# Mutating a nanobody against the 14 kDa subunit of replication protein A

This nanobody covers the C-terminal helical region of the Daphnia replication protein A 14 kDa subunit, plus neighbouring strands and an arginine near the N-terminus. All structures and outcomes here come from a prediction model, and none has been measured.

Target: MQYPVKSSIRVIGTMLLAREYDNKDVCIMGYPQEVASNGRQFLLKTTDQKNIQVVLSQPIGEHLDGMVQVRGKFDGQRIQAESYNLLLPELTGDFDDNTYNEAVKFLSK

Starting nanobody: QVQLVESGGGLVQAGGSLRLSCAASGFTSPIEVAYWYRQAPGKEREWVAAINLVSGYIEYADSVKGRFTISRDNAKNTVYLQMNSLKPEDTAVYYCYVLAFLIYWGQGTQVTVSA

Numbering is sequential along each chain, rather than by an antibody scheme. Initially, CDR1 and CDR2 lie against target Phe106 and Leu107, while CDR3 reaches target Arg10, Leu87 and Phe95. Mutations are always in the binder, and each round is compared with the template, the best design so far.

## Round 1: Asn52Phe/Ala100Asp

Asn52Phe/Ala100Asp scores far below the template, with no reliable pose. Asn52 in CDR2 originally hydrogen bonds to the backbone of target Leu107, which a phenyl ring cannot do. Ala100 in CDR3 bonds through its own backbone to target Arg10. Either mutation could be responsible.

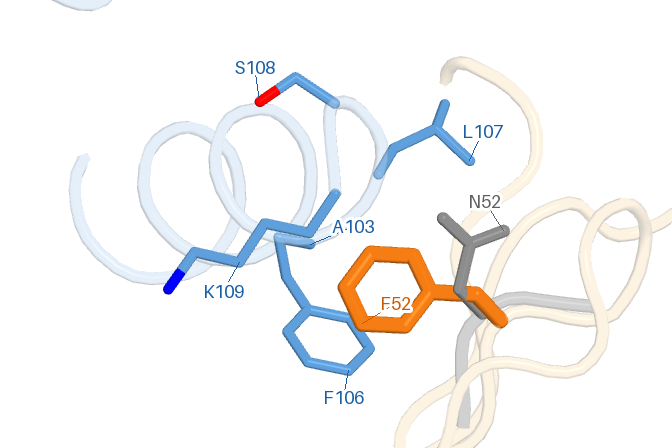
Asn52Phe overlaid on the earlier pose near target Phe106 and Leu107, with the old side chain gray, the new one orange and target residues blue. In every panel, a dashed line is a polar contact in that particular model; the description keeps to bonds found in a majority of the models.

## Round 2: Glu32Trp

Glu32Trp underperforms in silico. The CDR1 glutamate forms a salt bridge with target Arg10 and rests against target Leu107. Tryptophan is neutral and much bulkier, but the variant's pose is too uncertain to show what matters.

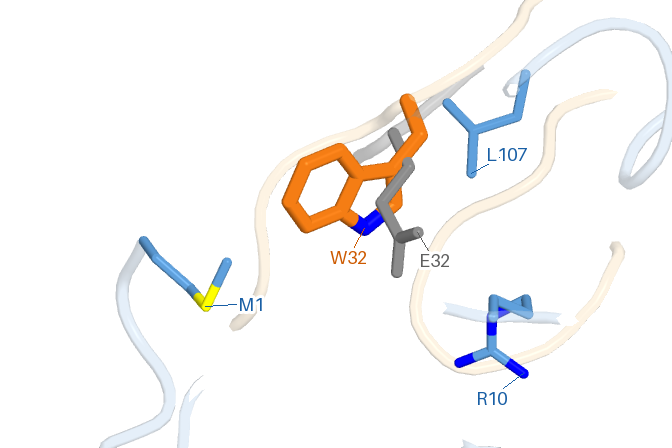
Glu32Trp with target Met1, Arg10 and Leu107.

## Round 3: Thr28Ser/Tyr35Phe

Thr28Ser/Tyr35Phe ranks better and becomes the template. Neither threonine nor serine at CDR1 position 28 holds a steady contact. Without its hydroxyl, the ring at 35 keeps target Ala103 and trades target Thr99 for Glu102. A nonpolar group may suit this helix face, though the mutations are not separated.

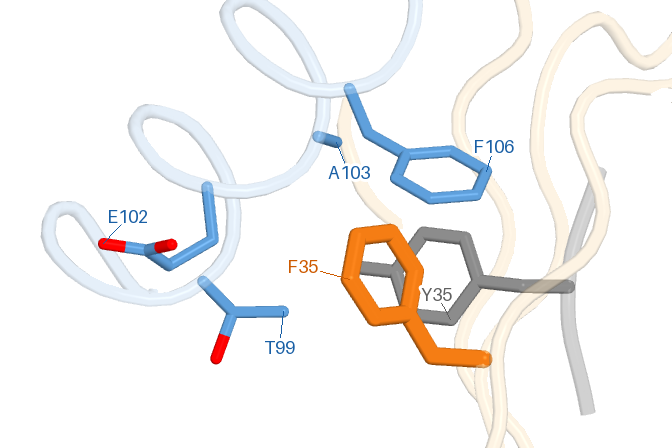
Tyr35Phe with target Thr99, Glu102 and Ala103.

## Round 4: Val54Ile/Ala100Asp

Val54Ile/Ala100Asp is predicted to bind more weakly. Val54 in CDR2 only grazes target Leu107, and isoleucine finds no steady partner. Asp100 keeps the backbone bond to target Arg10 but adds no salt bridge. The contacts leave the drop unexplained.

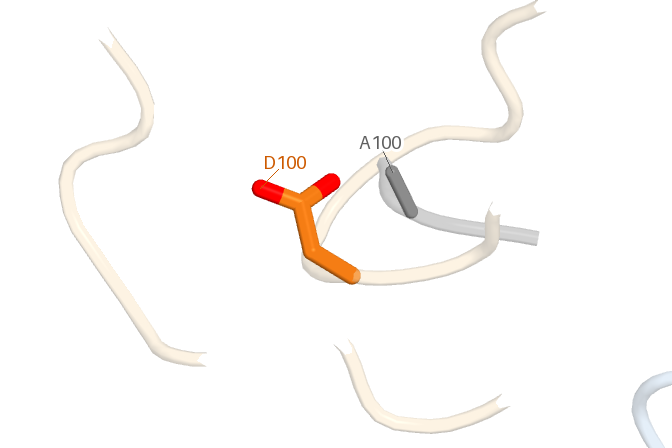
Ala100Asp, with no target residue near enough to draw.

## Round 5: Val33Tyr/Tyr97Leu

With Val33Tyr/Tyr97Leu, the design ranks far worse and cannot be placed confidently. In the template, Val33 in CDR1 meets target Phe106 and Leu107, and Tyr97 in CDR3 lies on target Thr99. Enlarging one while shrinking the other may spoil the fit along the helix.

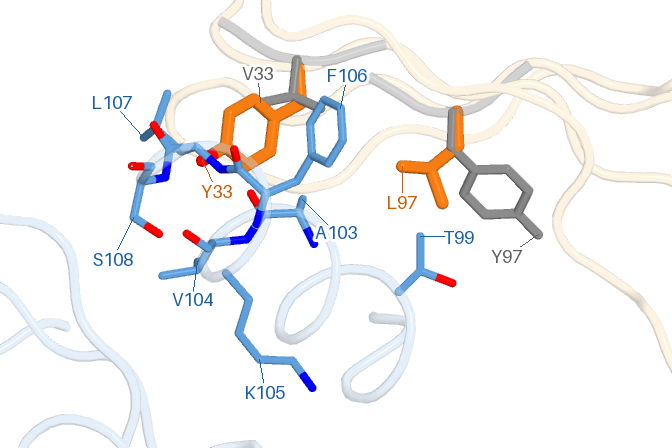
Val33Tyr/Tyr97Leu overlaid on the earlier pose, near target Thr99, Phe106 and Leu107.

## Round 6: Ser55Tyr

Ser55Tyr scores below the template. The CDR2 serine hydrogen bonds to the backbone of target Lys109, whereas tyrosine makes no lasting contact. Binder Asn52 also loses its bond to the backbone of target Phe106. A short side chain probably lets this loop sit close to the target's tail.

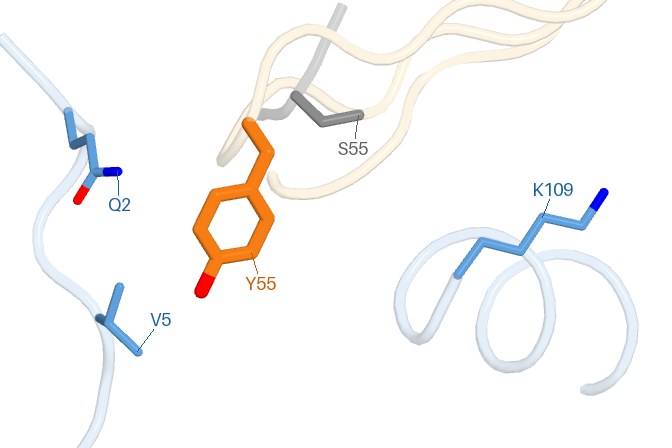
Ser55Tyr with target Gln2, Val5 and Lys109.

## Round 7: Phe35Tyr/Leu102Phe

Phe35Tyr/Leu102Phe underperforms by a wide margin in silico. The restored hydroxyl bonds to the backbone of target Glu102 and Ala103, while CDR3 residue 102 leaves target Leu91 and Phe95 for Leu87. New hydrogen bonds evidently do not guarantee a better prediction.

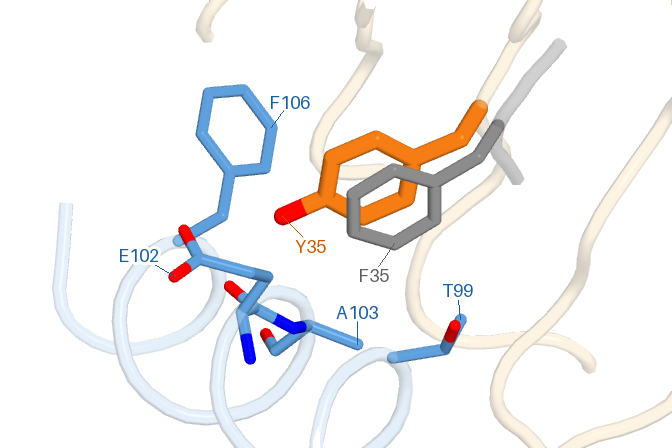
Phe35Tyr with target Glu102, Ala103 and Phe106.

## Round 8: Ile51Tyr/Leu99Val

Ile51Tyr/Leu99Val ranks worse. CDR2 position 51 just brushes target Phe106 either way. Leu99 in CDR3 packs against target Arg10, Tyr100 and Ala103, but valine retains only Arg10, and CDR1 loses some packing too. Valine's shorter reach is the likelier cause.

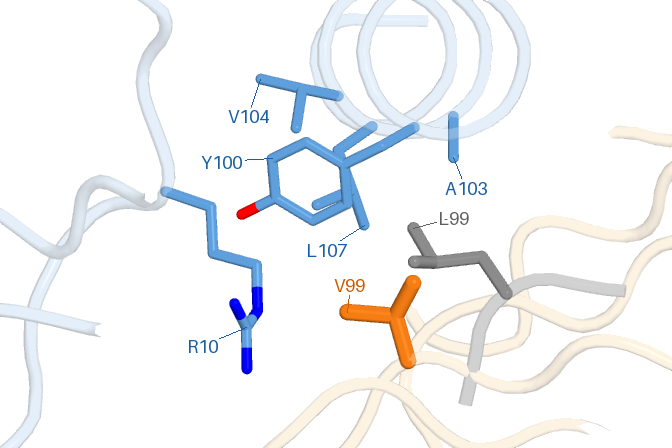
Leu99Val with target Arg10, Tyr100 and Ala103.

## Round 9: Val33Asn/Ser55Asn

Weaker binding is predicted for Val33Asn/Ser55Asn. Asn33 keeps target Leu107 but loses Phe106, and Asn55 fails to replace serine's bond to target Lys109. Binder Asn52 also loses its bonds to the target backbone, suggesting that the pair loosens the hold on the helix end.

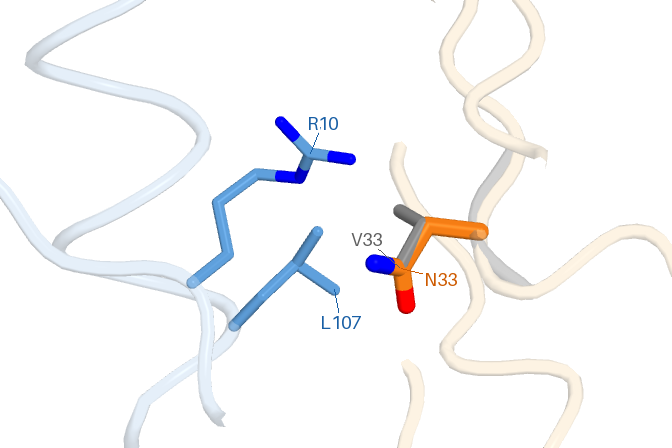
Val33Asn with target Arg10 and Leu107, the old binder overlaid on the new pose.

## Round 10: Ser55Trp/Leu99Tyr

Ser55Trp/Leu99Tyr scores far below the template and yields no trustworthy pose. Large rings replace the serine that bonds to target Lys109 and the leucine lying between target Arg10 and the helix. Crowding at either site is plausible.

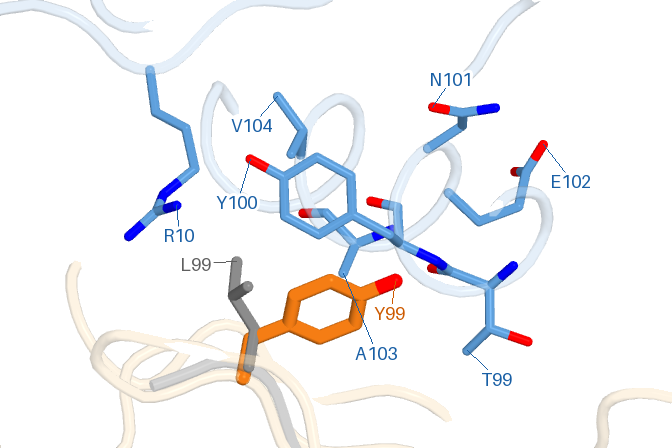
Leu99Tyr overlaid on the earlier pose, near target Arg10, Tyr100 and Ala103.

## Round 11: Glu32Tyr/Ile51Asn

Glu32Tyr/Ile51Asn ranks about level with the template, which stays. Tyr32 still touches target Leu107, but the salt bridge to target Arg10 goes, as does binder Ala100's backbone bond to it. Position 51 remains marginal. The salt bridge therefore looks dispensable, so lost charge alone probably does not explain round 2.

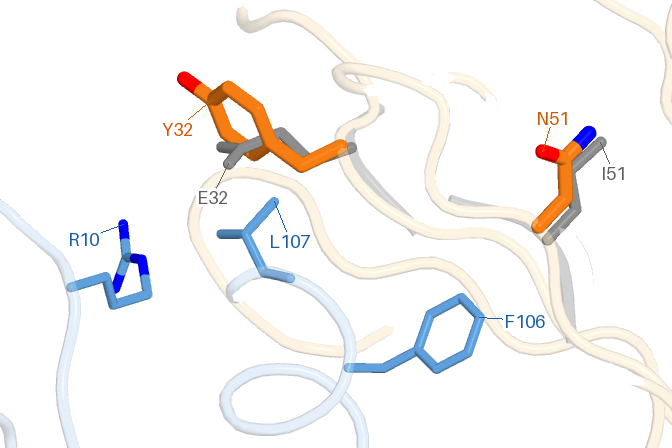
Glu32Tyr/Ile51Asn with target Arg10, Phe106 and Leu107.

## Round 12: Leu102Phe

On its own, Leu102Phe ranks worse. Leucine meets target Leu91 and Phe95, while the ring keeps Phe95 and swaps Leu91 for Met29 and Leu87. This hydrophobic patch may prefer a flexible aliphatic shape. Round 7's larger drop hints that Tyr35 carries a cost of its own.

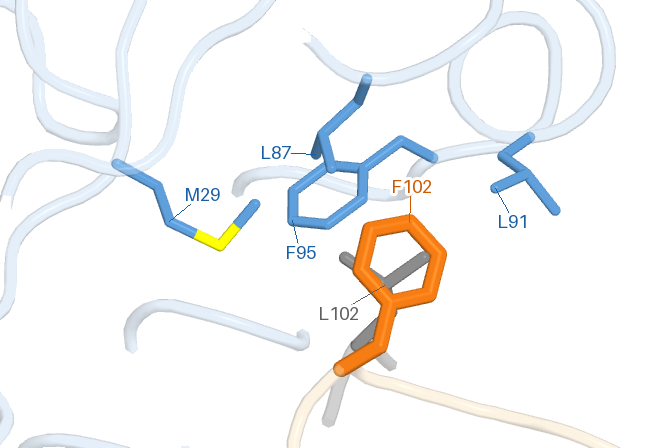
Leu102Phe with target Met29, Leu87, Leu91 and Phe95.

## Round 13: Val33Tyr/Phe101Tyr

Val33Tyr/Phe101Tyr underperforms in silico, and the pose shifts. Residue 33 keeps target Leu107 but exchanges Phe106 for Arg10. CDR3 residue 101 moves its packing from target Gln69 and Leu87 to Asn85, and its backbone bond from target Arg10 to Gln69. The added bulk may push the binder out of register.

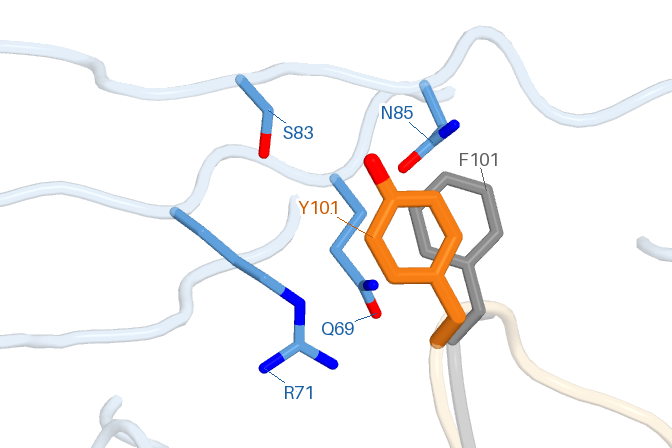
Phe101Tyr with target Gln69 and Asn85, the old binder overlaid on the new pose.

## Round 14: Phe35Leu

Phe35Leu is predicted to bind more tightly and is carried forward. Leucine keeps target Ala103 and lets go of Glu102. Binder Val33 now reaches target Ala103, and binder Ile103 and Trp105 reach target Asp96, although Leu99 and Ala100 lose target Arg10. A smaller nonpolar side chain seems to let the helix settle closer.

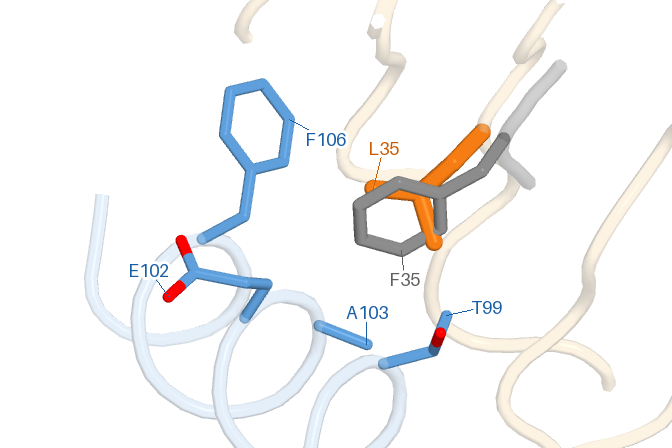
Phe35Leu with target Glu102, Ala103 and Phe106.

## Round 15: Glu59Asn/Ile103Val

Glu59Asn/Ile103Val ranks far worse. In CDR2, Asn59 stays on target Phe106 but lacks glutamate's salt bridge to target Lys109. In CDR3, Val103 keeps target Phe95 and Tyr100 but loses Asp96 and Thr99. Lost charge, lost reach or both could account for the fall.

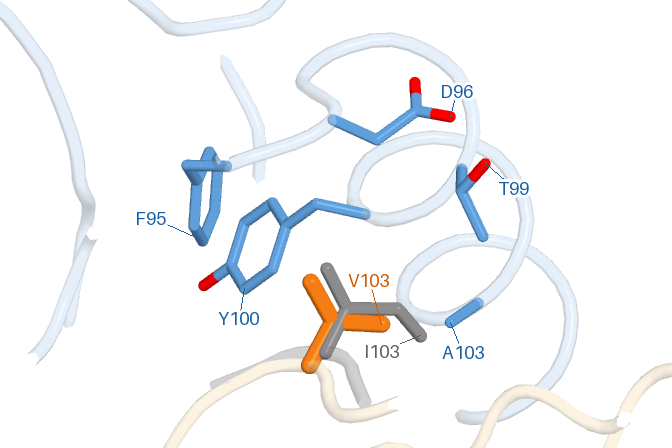
Ile103Val with target Phe95, Asp96, Thr99 and Tyr100.

## Round 16: Phe101Val

Phe101Val scores about the same, so the template keeps phenylalanine. The ring lies against target Gln69 and Leu87, whereas valine merely skims target Arg10, Gln69 and Tyr100. Binder Glu32 loses its salt bridge as well. Neither interaction appears essential.

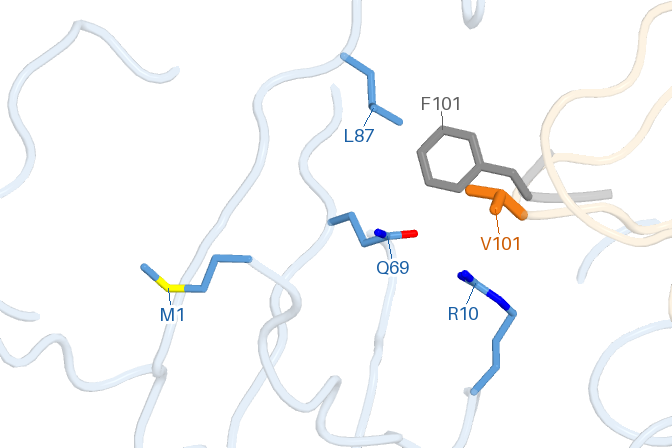
Phe101Val with target Arg10, Gln69 and Leu87.

## Round 17: Ala50Val/Ile103Tyr

Ala50Val/Ile103Tyr outperforms the template in silico and replaces it. Val50 in CDR2 stays on target Phe106, which binder Leu35 and Trp47 now also touch, while Val33 withdraws. Tyr103 keeps target Phe95, gives up isoleucine's other contacts, and packs against and hydrogen bonds to target Asp94. In the framework, Tyr37 gains a bond to target Glu102 as Arg45 loses target Asp96 and Thr99. Fuller packing and the new polar contacts may both help, but neither mutation is isolated.

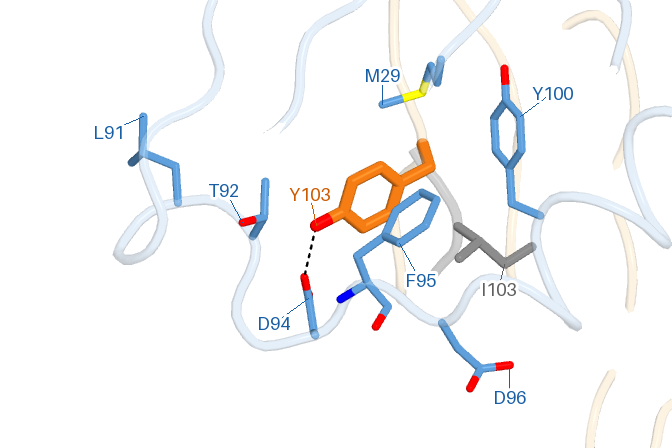
Ile103Tyr with target Asp94, Phe95 and Tyr100.

## The resulting design

The best design overall carries Thr28Ser/Tyr35Leu/Ala50Val/Ile103Tyr. It ranks far better than the start, with a confidently predicted interface.

Final nanobody: QVQLVESGGGLVQAGGSLRLSCAASGFSSPIEVALWYRQAPGKEREWVAVINLVSGYIEYADSVKGRFTISRDNAKNTVYLQMNSLKPEDTAVYYCYVLAFLYYWGQGTQVTVSA

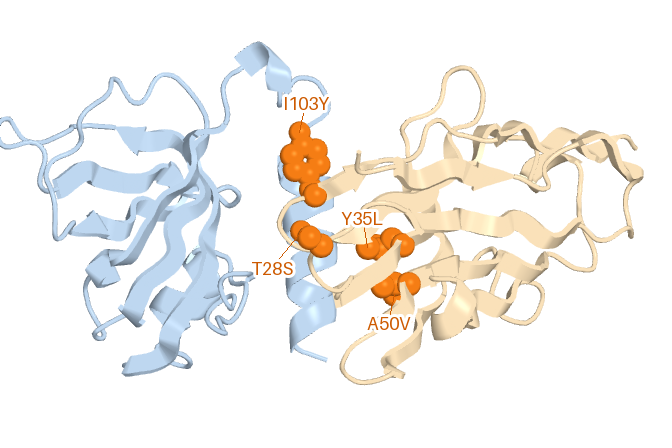
The final complex, with the target pale blue, the binder pale orange and mutated side chains as orange spheres.

## What this target wants from a binder

The predictions favor compact nonpolar side chains against target Ala103, Phe106 and Leu107. Binder Val33, Leu35, Val50 and Leu99 cover this helix face, with the clearest evidence for leucine over phenylalanine at 35.

At the target's tail, they favor short polar residues that meet its backbone, Asn52 and Ser55, with Glu59 retained nearby. In CDR3, they favor leucine at 102 and, alongside Val50, tyrosine at 103 against target Asp94 and Phe95. The Glu32 salt bridge and Phe101 ring look optional.

Avoid tryptophan at binder position 32, tyrosine at 55 and phenylalanine at 102, each unfavorable alone. Large rings at 33, 52 or 99, aspartate at 100, and valine at 99 or 103 are also suspect, though they appear only in paired mutations.